The target was a bacterial diadenosine polyphosphate hydrolase.

Target sequence: MNCPFCKINNVILETPLFKVIRDKYPVAPGHTLIIPKRHAVTYFDLTGEEVDELWTMVGEIKVGLDNEFEPDGYNVGFNVGETAGQTVMHCHIHIIPRYSGDMEDPRGGVRGVIPDKQKY

Starting nanobody, numbered sequentially along its chain: QVQLVESGGGSVQAGGSLRLSCAASGVTFGRLTTGWFRQAPGKQREFVAAILRRLILKYYADSVKGRFTITRDNAKNTMYLQMDSLKPEDTAVYYCNAKDDSGRRSRDEYWGQGTQVTVSS

Here is the predicted structure of the unmutated complex.
Amino acid sequence: MNCPFCKINNVILETPLFKVIRDKYPVAPGHTLIIPKRHAVTYFDLTGEEVDELWTMVGEIKVGLDNEFEPDGYNVGFNVGETAGQTVMHCHIHIIPRYSGDMEDPRGGVRGVIPDKQKY
Amino acid sequence: QVQLVESGGGSVQAGGSLRLSCAASGVTFGRLTTGWFRQAPGKQREFVAAILRRLILKYYADSVKGRFTITRDNAKNTMYLQMDSLKPEDTAVYYCNAKDDSGRRSRDEYWGQGTQVTVSS
Repeated sequence: MNCPFCKINNVILETPLFKVIRDKYPVAPGHTLIIPKRHAVTYFDLTGEEVDELWTMVGEIKVGLDNEFEPDGYNVGFNVGETAGQTVMHCHIHIIPRYSGDMEDPRGGVRGVIPDKQKY
Repeated sequence: QVQLVESGGGSVQAGGSLRLSCAASGVTFGRLTTGWFRQAPGKQREFVAAILRRLILKYYADSVKGRFTITRDNAKNTMYLQMDSLKPEDTAVYYCNAKDDSGRRSRDEYWGQGTQVTVSS
């Protein structure tokens, strides 16, 4: 299968289970993807070991991003299935640094996956 | 009392190499996120490289990746920055940094005094 995430170049860092890259189409400076080396389709296909290492890596990458970009906040998440907007069928976790003023009213955060319902 | 002492700075022609060292006392580098920052005259201090605390991952700023290598010798409580293929834009004071980001209420952060690196064209 020709999976774009099974063959990754320009890796920021790497562990035995994961590769880390900048998103090719970043929404903000430092937008980062954590990608399992194994071709797992979704987050829910990860092993327990992969899940444990993933969340340790999220904390570690955040420290690196704090050092490099000094963002004011973060959104962290993943998409599962086409209905939720997954387009590459290889699990990838987004870490998106946020900066004061990068949108007019960021209240609601991840609720914005359905834009009309972001605010409540 | 915590001390971080940098050494190895100096002047070099473009394309050259330097190796910086940072020796620590009063703190154990192997338990901390440790790294290097730099500041050129008239600019804000910028990140260069770090060794992250939990998974011991090496993290580099884009501008130095592939040219600089960070290492740490925990037995000597000393961190290093090997700088190869140096460019005039690498000219700066380089600072050793260590921080305890273990999730405790107080965030202890330590800085060295800095060492000058000058790269002439």

Every structure and binding effect described here was predicted by computation, not measured.

## Round 1: p.Ile56Tyr

The substitution p.Ile56Tyr, in the binder's CDR2 loop, had a positive predicted effect and became the running best. Isoleucine and tyrosine both only grazed target Glu60, so the local contacts did not explain the gain. Elsewhere, binder Asp62 picked up a backbone hydrogen bond to target Glu68.

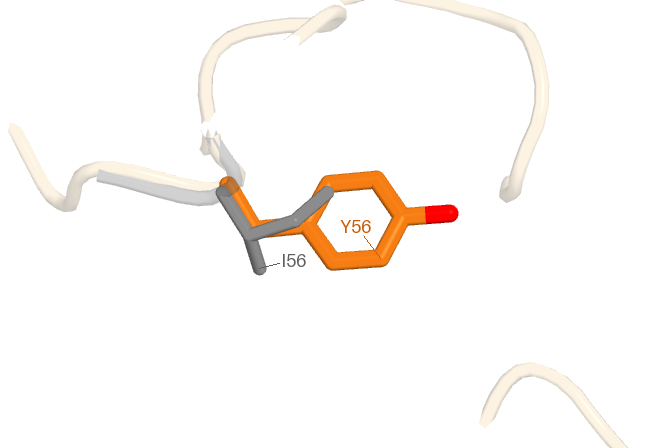
Close-up of p.Ile56Tyr, with the old side chain gray and the new one orange; target residues, blue in the close-ups, are too distant to appear here. The close-ups each come from a single predicted structure, whose polar contacts are dashed; some don't hold up in repeat predictions, and the text doesn't count them.

## Round 2: p.Leu32Lys

With p.Leu32Lys in CDR1, predicted affinity decreased. Neither side chain kept up any contact with the target. The cost may have arisen within the nanobody, where a charged lysine could have supported the loop less well than a hydrophobic leucine.

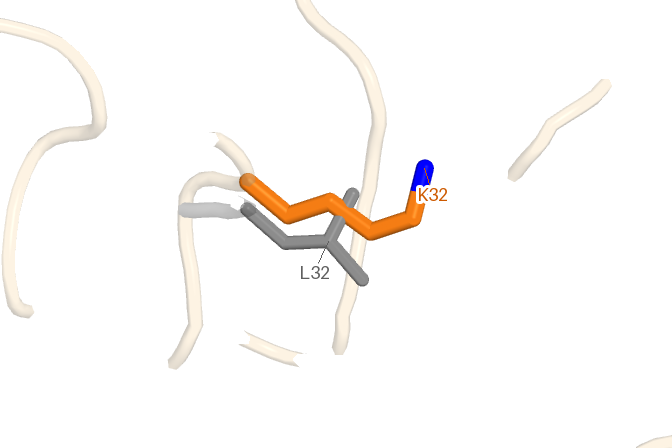
The p.Leu32Lys site, with no target residue near enough to draw.

## Round 3: p.Thr33Lys and p.Leu57Val

Pairing p.Thr33Lys in CDR1 with p.Leu57Val in CDR2 put the design far behind in the prediction. Binder Leu57 had rested against target Leu13 and Thr15, while binder Thr33 had just reached target Val63. The variant could not be placed reliably on the target. A valine too short for its patch or a lysine too long for its space could have been responsible.

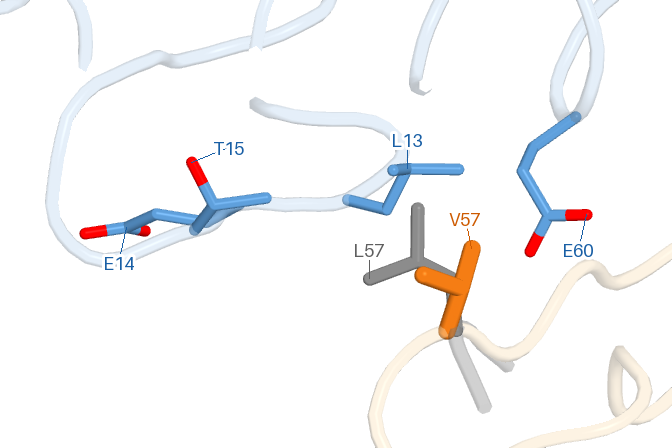
The p.Leu57Val substitution, overlaid on the earlier design's pose, with target Leu13, Glu14, Thr15 and Glu60.

## Round 4: p.Leu52Ile and p.Leu55Ala

The predicted effect of p.Leu52Ile with p.Leu55Ala, both in CDR2, was strongly negative. Binder Leu52 had lain against target Glu60, and binder Leu55 had covered target Thr56 while its backbone hydrogen-bonded to Glu60. No dependable binding mode emerged afterward. Branching one side chain nearer the backbone and trimming the other may have spoiled the loop's fit to this target helix.

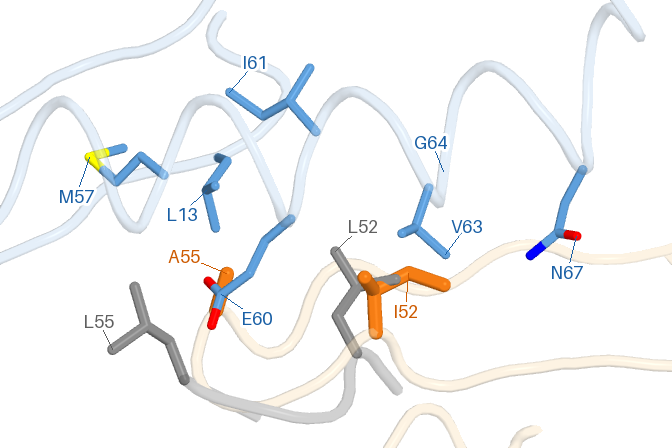
The p.Leu52Ile and p.Leu55Ala sites among target residues including Leu13, Met57, Glu60 and Val63.

## Round 5: p.Asp101Tyr and p.Glu109Asp

Predicted affinity decreased sharply when CDR3 took p.Asp101Tyr and p.Glu109Asp. Binder Tyr101 leaned on target Val63 as the aspartate had, and position 109 made no lasting contact either way. Hydrogen bonds vanished elsewhere, however: binder Asp62 to target Glu68, binder Lys65 to the backbone of target Ile12, and binder Lys99 to target Asn67. Such scattered losses suggested that the nanobody had shifted.

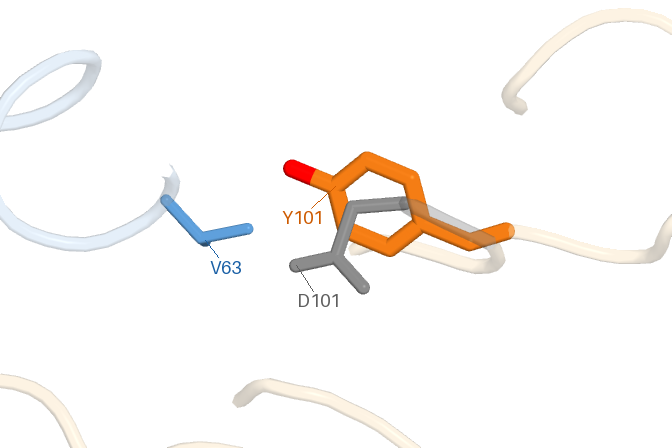
The p.Asp101Tyr substitution beside target Val63.

## Round 6: p.Leu52Met and p.Arg54Gly

A CDR2 variant carrying p.Leu52Met and p.Arg54Gly came out far behind in the prediction. Binder Leu52 had contacted target Glu60, and binder Arg54 had lain across target Thr56 and Glu60, with a backbone hydrogen bond to the latter. The new complex was too uncertain to interpret. Glycine removes a side chain and loosens the backbone, a plausible cause, although the methionine may have contributed.

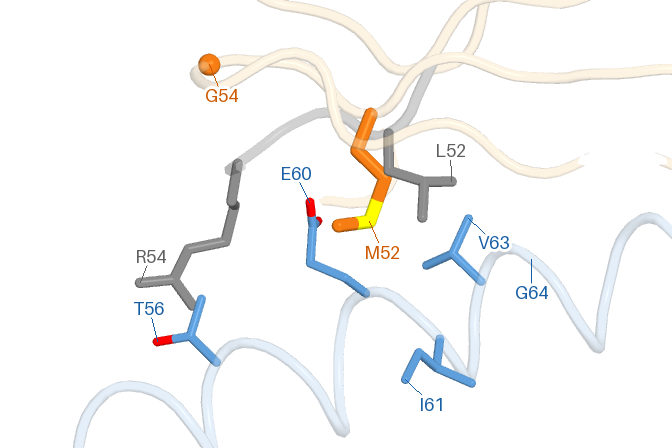
The p.Leu52Met and p.Arg54Gly substitutions, overlaid on the earlier design's pose, with target residues including Thr56, Glu60 and Val63.

## Round 7: p.Ala50Leu

On its own, p.Ala50Leu in CDR2 left predicted affinity essentially unchanged, and it was not kept. Leucine settled against target Asn67, which alanine had scarcely reached. Meanwhile, binder Lys99 lost its hydrogen bond to that asparagine, and binder Leu57 lost its packing with target Thr15. The gain and losses appeared to cancel.

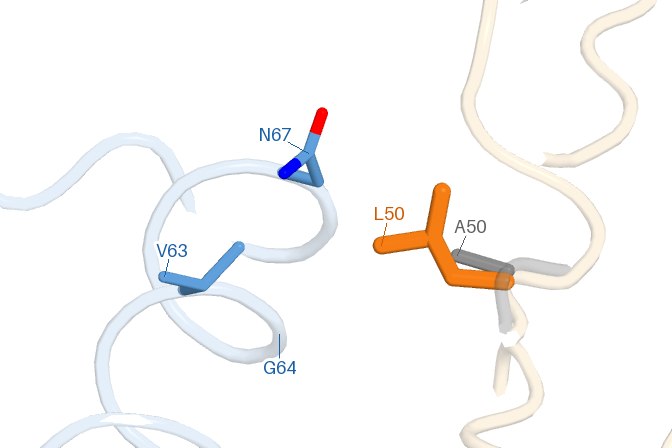
The p.Ala50Leu substitution with target Val63, Gly64 and Asn67.

## Round 8: p.Lys58Ile

The CDR2 substitution p.Lys58Ile had a large negative predicted effect. Lysine had only brushed target Ile12 and Leu13, yet with isoleucine the nanobody had no trustworthy placement. Those faint contacts did not account for the result. Perhaps the branched side chain disturbed binder Leu57 and Tyr59 on either side.

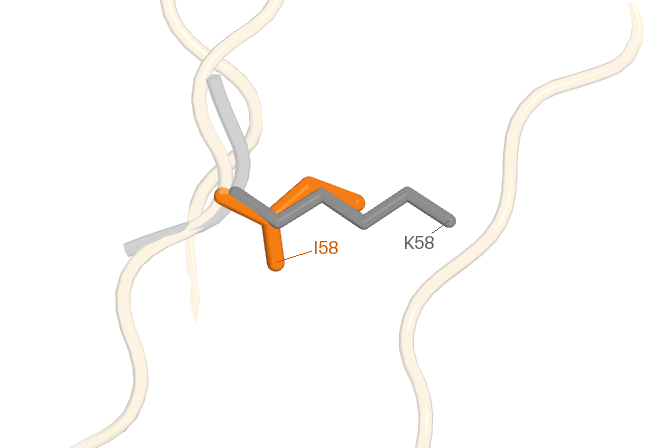
The p.Lys58Ile site, with no target residue within drawing distance.

## Round 9: p.Arg53Lys

After p.Arg53Lys in CDR2, the design fell behind in the prediction, leaving the round 1 design as the running best. Both residues carried a positive charge and made only glancing contact with target Glu60, so the interface offered no clear explanation.

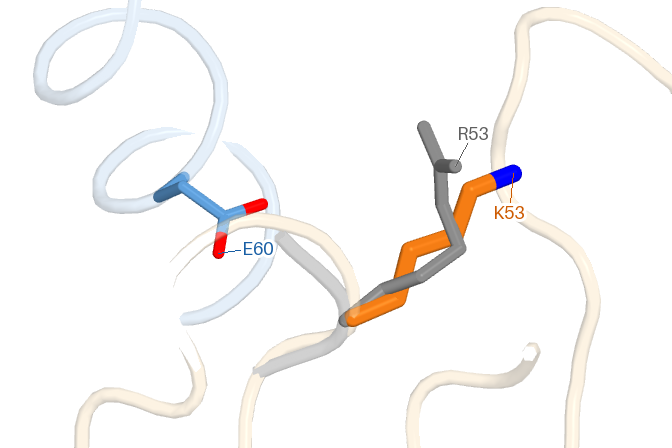
The p.Arg53Lys substitution near target Glu60.

## Round 10: p.Leu52Phe and p.Ser102Asp

Predicted affinity increased with p.Leu52Phe in CDR2 and p.Ser102Asp in CDR3, and both entered the running best. Where leucine had met only target Glu60, phenylalanine spread across Glu60, Val63 and Gly64. Glycine leaves a helix surface open, which may suit a flat ring.

Binder Asp102 skimmed target Gly59, Glu60 and Val63, whereas serine had made no stable contact. Binder Lys65 lost its hydrogen bond to the backbone of target Ile12. This round alone could not divide the credit between the substitutions.

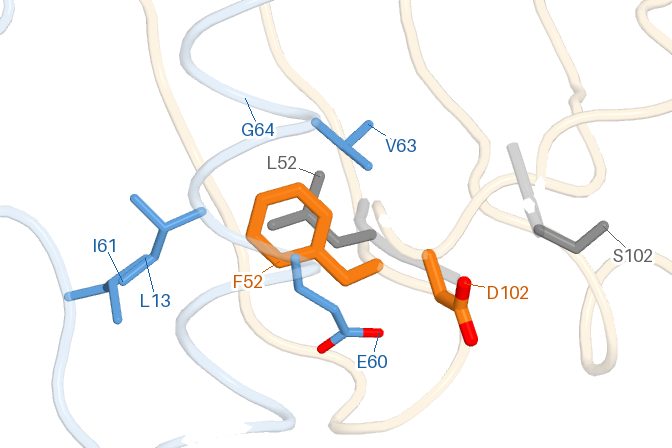
The p.Leu52Phe and p.Ser102Asp substitutions with target Leu13, Glu60, Ile61, Val63 and Gly64.

## Round 11: p.Phe52Thr

The predicted effect of p.Phe52Thr was negative. Threonine still lay against target Glu60 and Val63 and added a hydrogen bond to Glu60, but it no longer covered Gly64. Binder Tyr59 gained contacts with target Leu13 and Glu60, while binder Phe37, Phe47 and Arg54 lost packing against target Asn67, Glu68 and Glu60, respectively. This single substitution suggested that broad coverage of the helix was worth more here than an added polar bond.

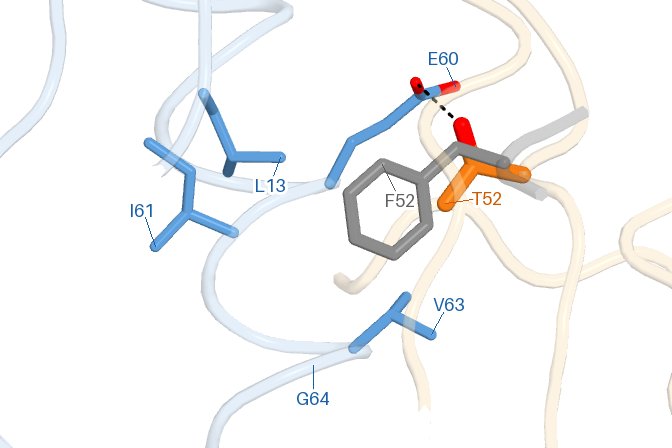
The p.Phe52Thr substitution facing target Leu13, Glu60, Ile61, Val63 and Gly64.

## Round 12: p.Lys58Tyr and p.Asp101Tyr

Together, p.Lys58Tyr in CDR2 and p.Asp101Tyr in CDR3 caused a steep decrease in predicted affinity. Binder Lys58 had been in marginal contact with target Ile12 and Leu13, and binder Asp101 had sat against target Val63. The variant found no convincing orientation. Both positions had featured in earlier large setbacks, so either substitution could have done the damage.

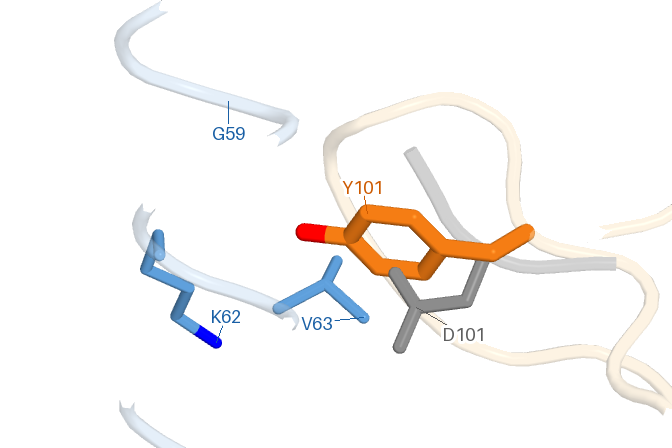
The p.Asp101Tyr substitution with target Gly59, Lys62 and Val63.

## Round 13: p.Arg54Lys and p.Lys99Phe

Combining p.Arg54Lys in CDR2 with p.Lys99Phe in CDR3 left the design behind in the prediction. Binder Lys54 retained the contact with target Thr56 and the backbone hydrogen bond to Glu60, but stopped packing against that glutamate. Binder Phe99, whose ring could not replace lysine's hydrogen bond, merely grazed target Asn67. A new contact between binder Leu57 and target Met57 apparently did not compensate.

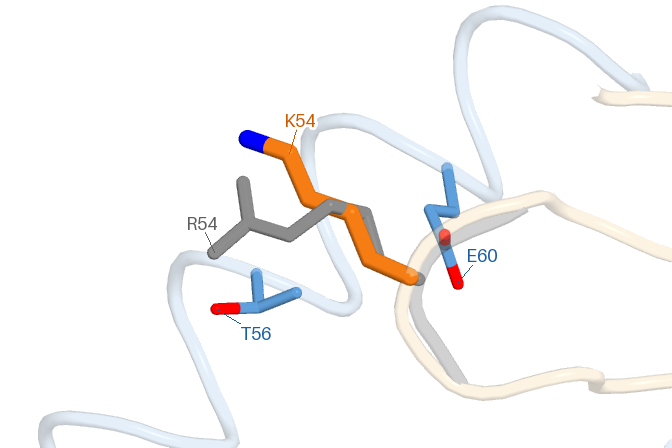
The p.Arg54Lys substitution alongside target Thr56 and Glu60.

## Round 14: p.Phe52Leu and p.Asp102Gly

The reversion p.Phe52Leu, accompanied by p.Asp102Gly, decreased predicted affinity. The footprint of binder position 52 shrank back to target Glu60, and glycine gave up the light contacts of binder Asp102. Binder Asp62 also lost its backbone hydrogen bond to target Glu68. The result fitted a preference for phenylalanine at 52, though a more flexible CDR3 might also have mattered.

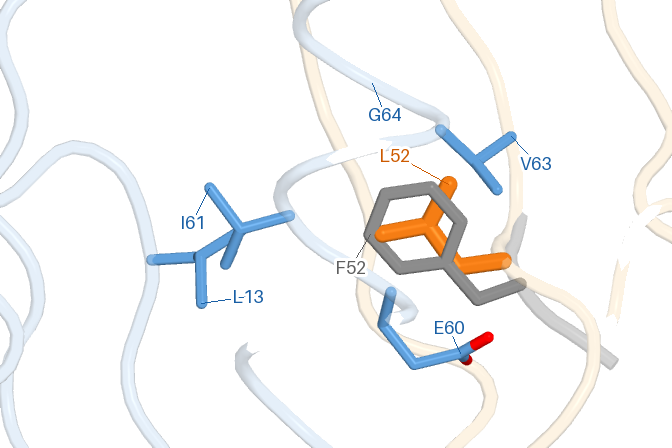
The p.Phe52Leu substitution with target Leu13, Glu60, Ile61, Val63 and Gly64.

## Round 15: p.Ala50Leu and p.Arg53Lys

When p.Ala50Leu and p.Arg53Lys returned as a pair, the design came out ahead in the prediction and became the running best. Binder Leu50 reached target Asn67, and binder Lys99 again lost its hydrogen bond there. Binder Lys53 preserved the backbone hydrogen bond to target Glu60 that arginine was making by this stage. Binder Phe52 and Tyr59 both gained packing against target Leu13.

Tried separately, before Phe52 and Asp102 arrived, these substitutions had been neutral and negative, respectively. A tighter hydrophobic cluster around target Leu13 might explain the difference, but the pairing and the changed background could not be separated.

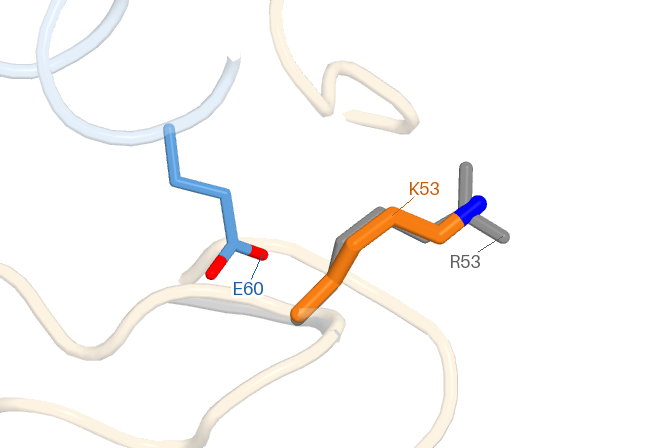
The p.Arg53Lys substitution next to target Glu60.

## Round 16: p.Tyr59Ser

With p.Tyr59Ser in CDR2, predicted affinity decreased greatly. Tyrosine had nestled against target Leu13, Gly64 and Glu68 while hydrogen-bonding to Arg22 and Glu68. Serine held none of these contacts, presumably because its hydroxyl lacked the ring's reach and surface. Binder Phe52 also lost packing with target Leu13, as did binder Asp101 with target Val63, although binder Leu55 gained some with target Glu60.

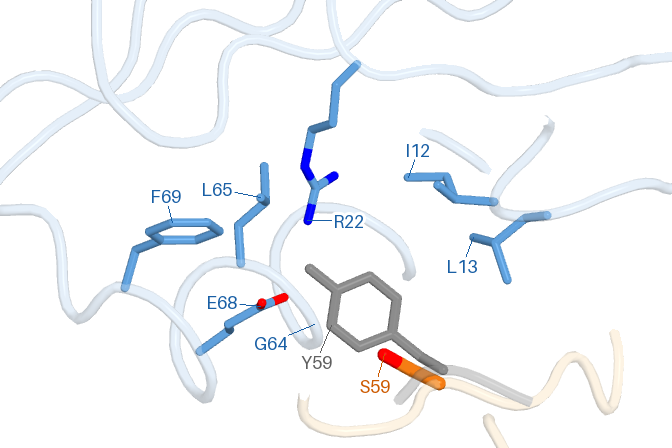
The p.Tyr59Ser substitution among target residues including Leu13, Arg22, Gly64 and Glu68.

## What this target wants from a binder

The overall best was the round 15 design, which came out far ahead of the starting nanobody in the prediction. It carried p.Ala50Leu, p.Leu52Phe, p.Arg53Lys, p.Ile56Tyr and p.Ser102Asp.

Final sequence: QVQLVESGGGSVQAGGSLRLSCAASGVTFGRLTTGWFRQAPGKQREFVALIFKRLYLKYYADSVKGRFTITRDNAKNTMYLQMDSLKPEDTAVYYCNAKDDDGRRSRDEYWGQGTQVTVSS

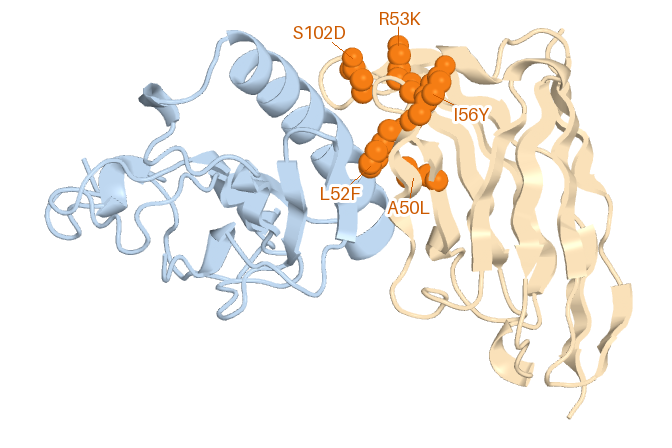
The whole final complex, with the target pale blue, the binder pale orange and the side chains that differ from the start as orange spheres.

The predictions favored a CDR2 that covered the target helix from Thr56 to Glu68 and reached the neighboring strand at Leu13. The clearest side-chain preferences at this interface were aromatic: binder Phe52 for broad packing, and Tyr59 for packing combined with hydrogen bonds to target Arg22 and Glu68.

Around them, binder residues 53 to 55 held target Glu60 through backbone hydrogen bonds, while the long Arg54 and hydrophobic Leu55 and Leu57 supplied packing. Binder Leu50 joined framework Phe37 and Phe47 around target Asn67, and the compact binder Asp101 met target Val63. Tyrosine was also favored over isoleucine at binder position 56, despite little direct contact.

The predictions argued against small polar residues at binder positions 52 and 59, lysine at 32, and replacing Lys58. Shortening residues 54, 55 or 57 and placing tyrosine at 101 also looked unfavorable, though these were tested only alongside other substitutions. Leu50 and Lys53 were favored only as a pair in a design already carrying Phe52 and Asp102, so their predicted benefit may not transfer to another background.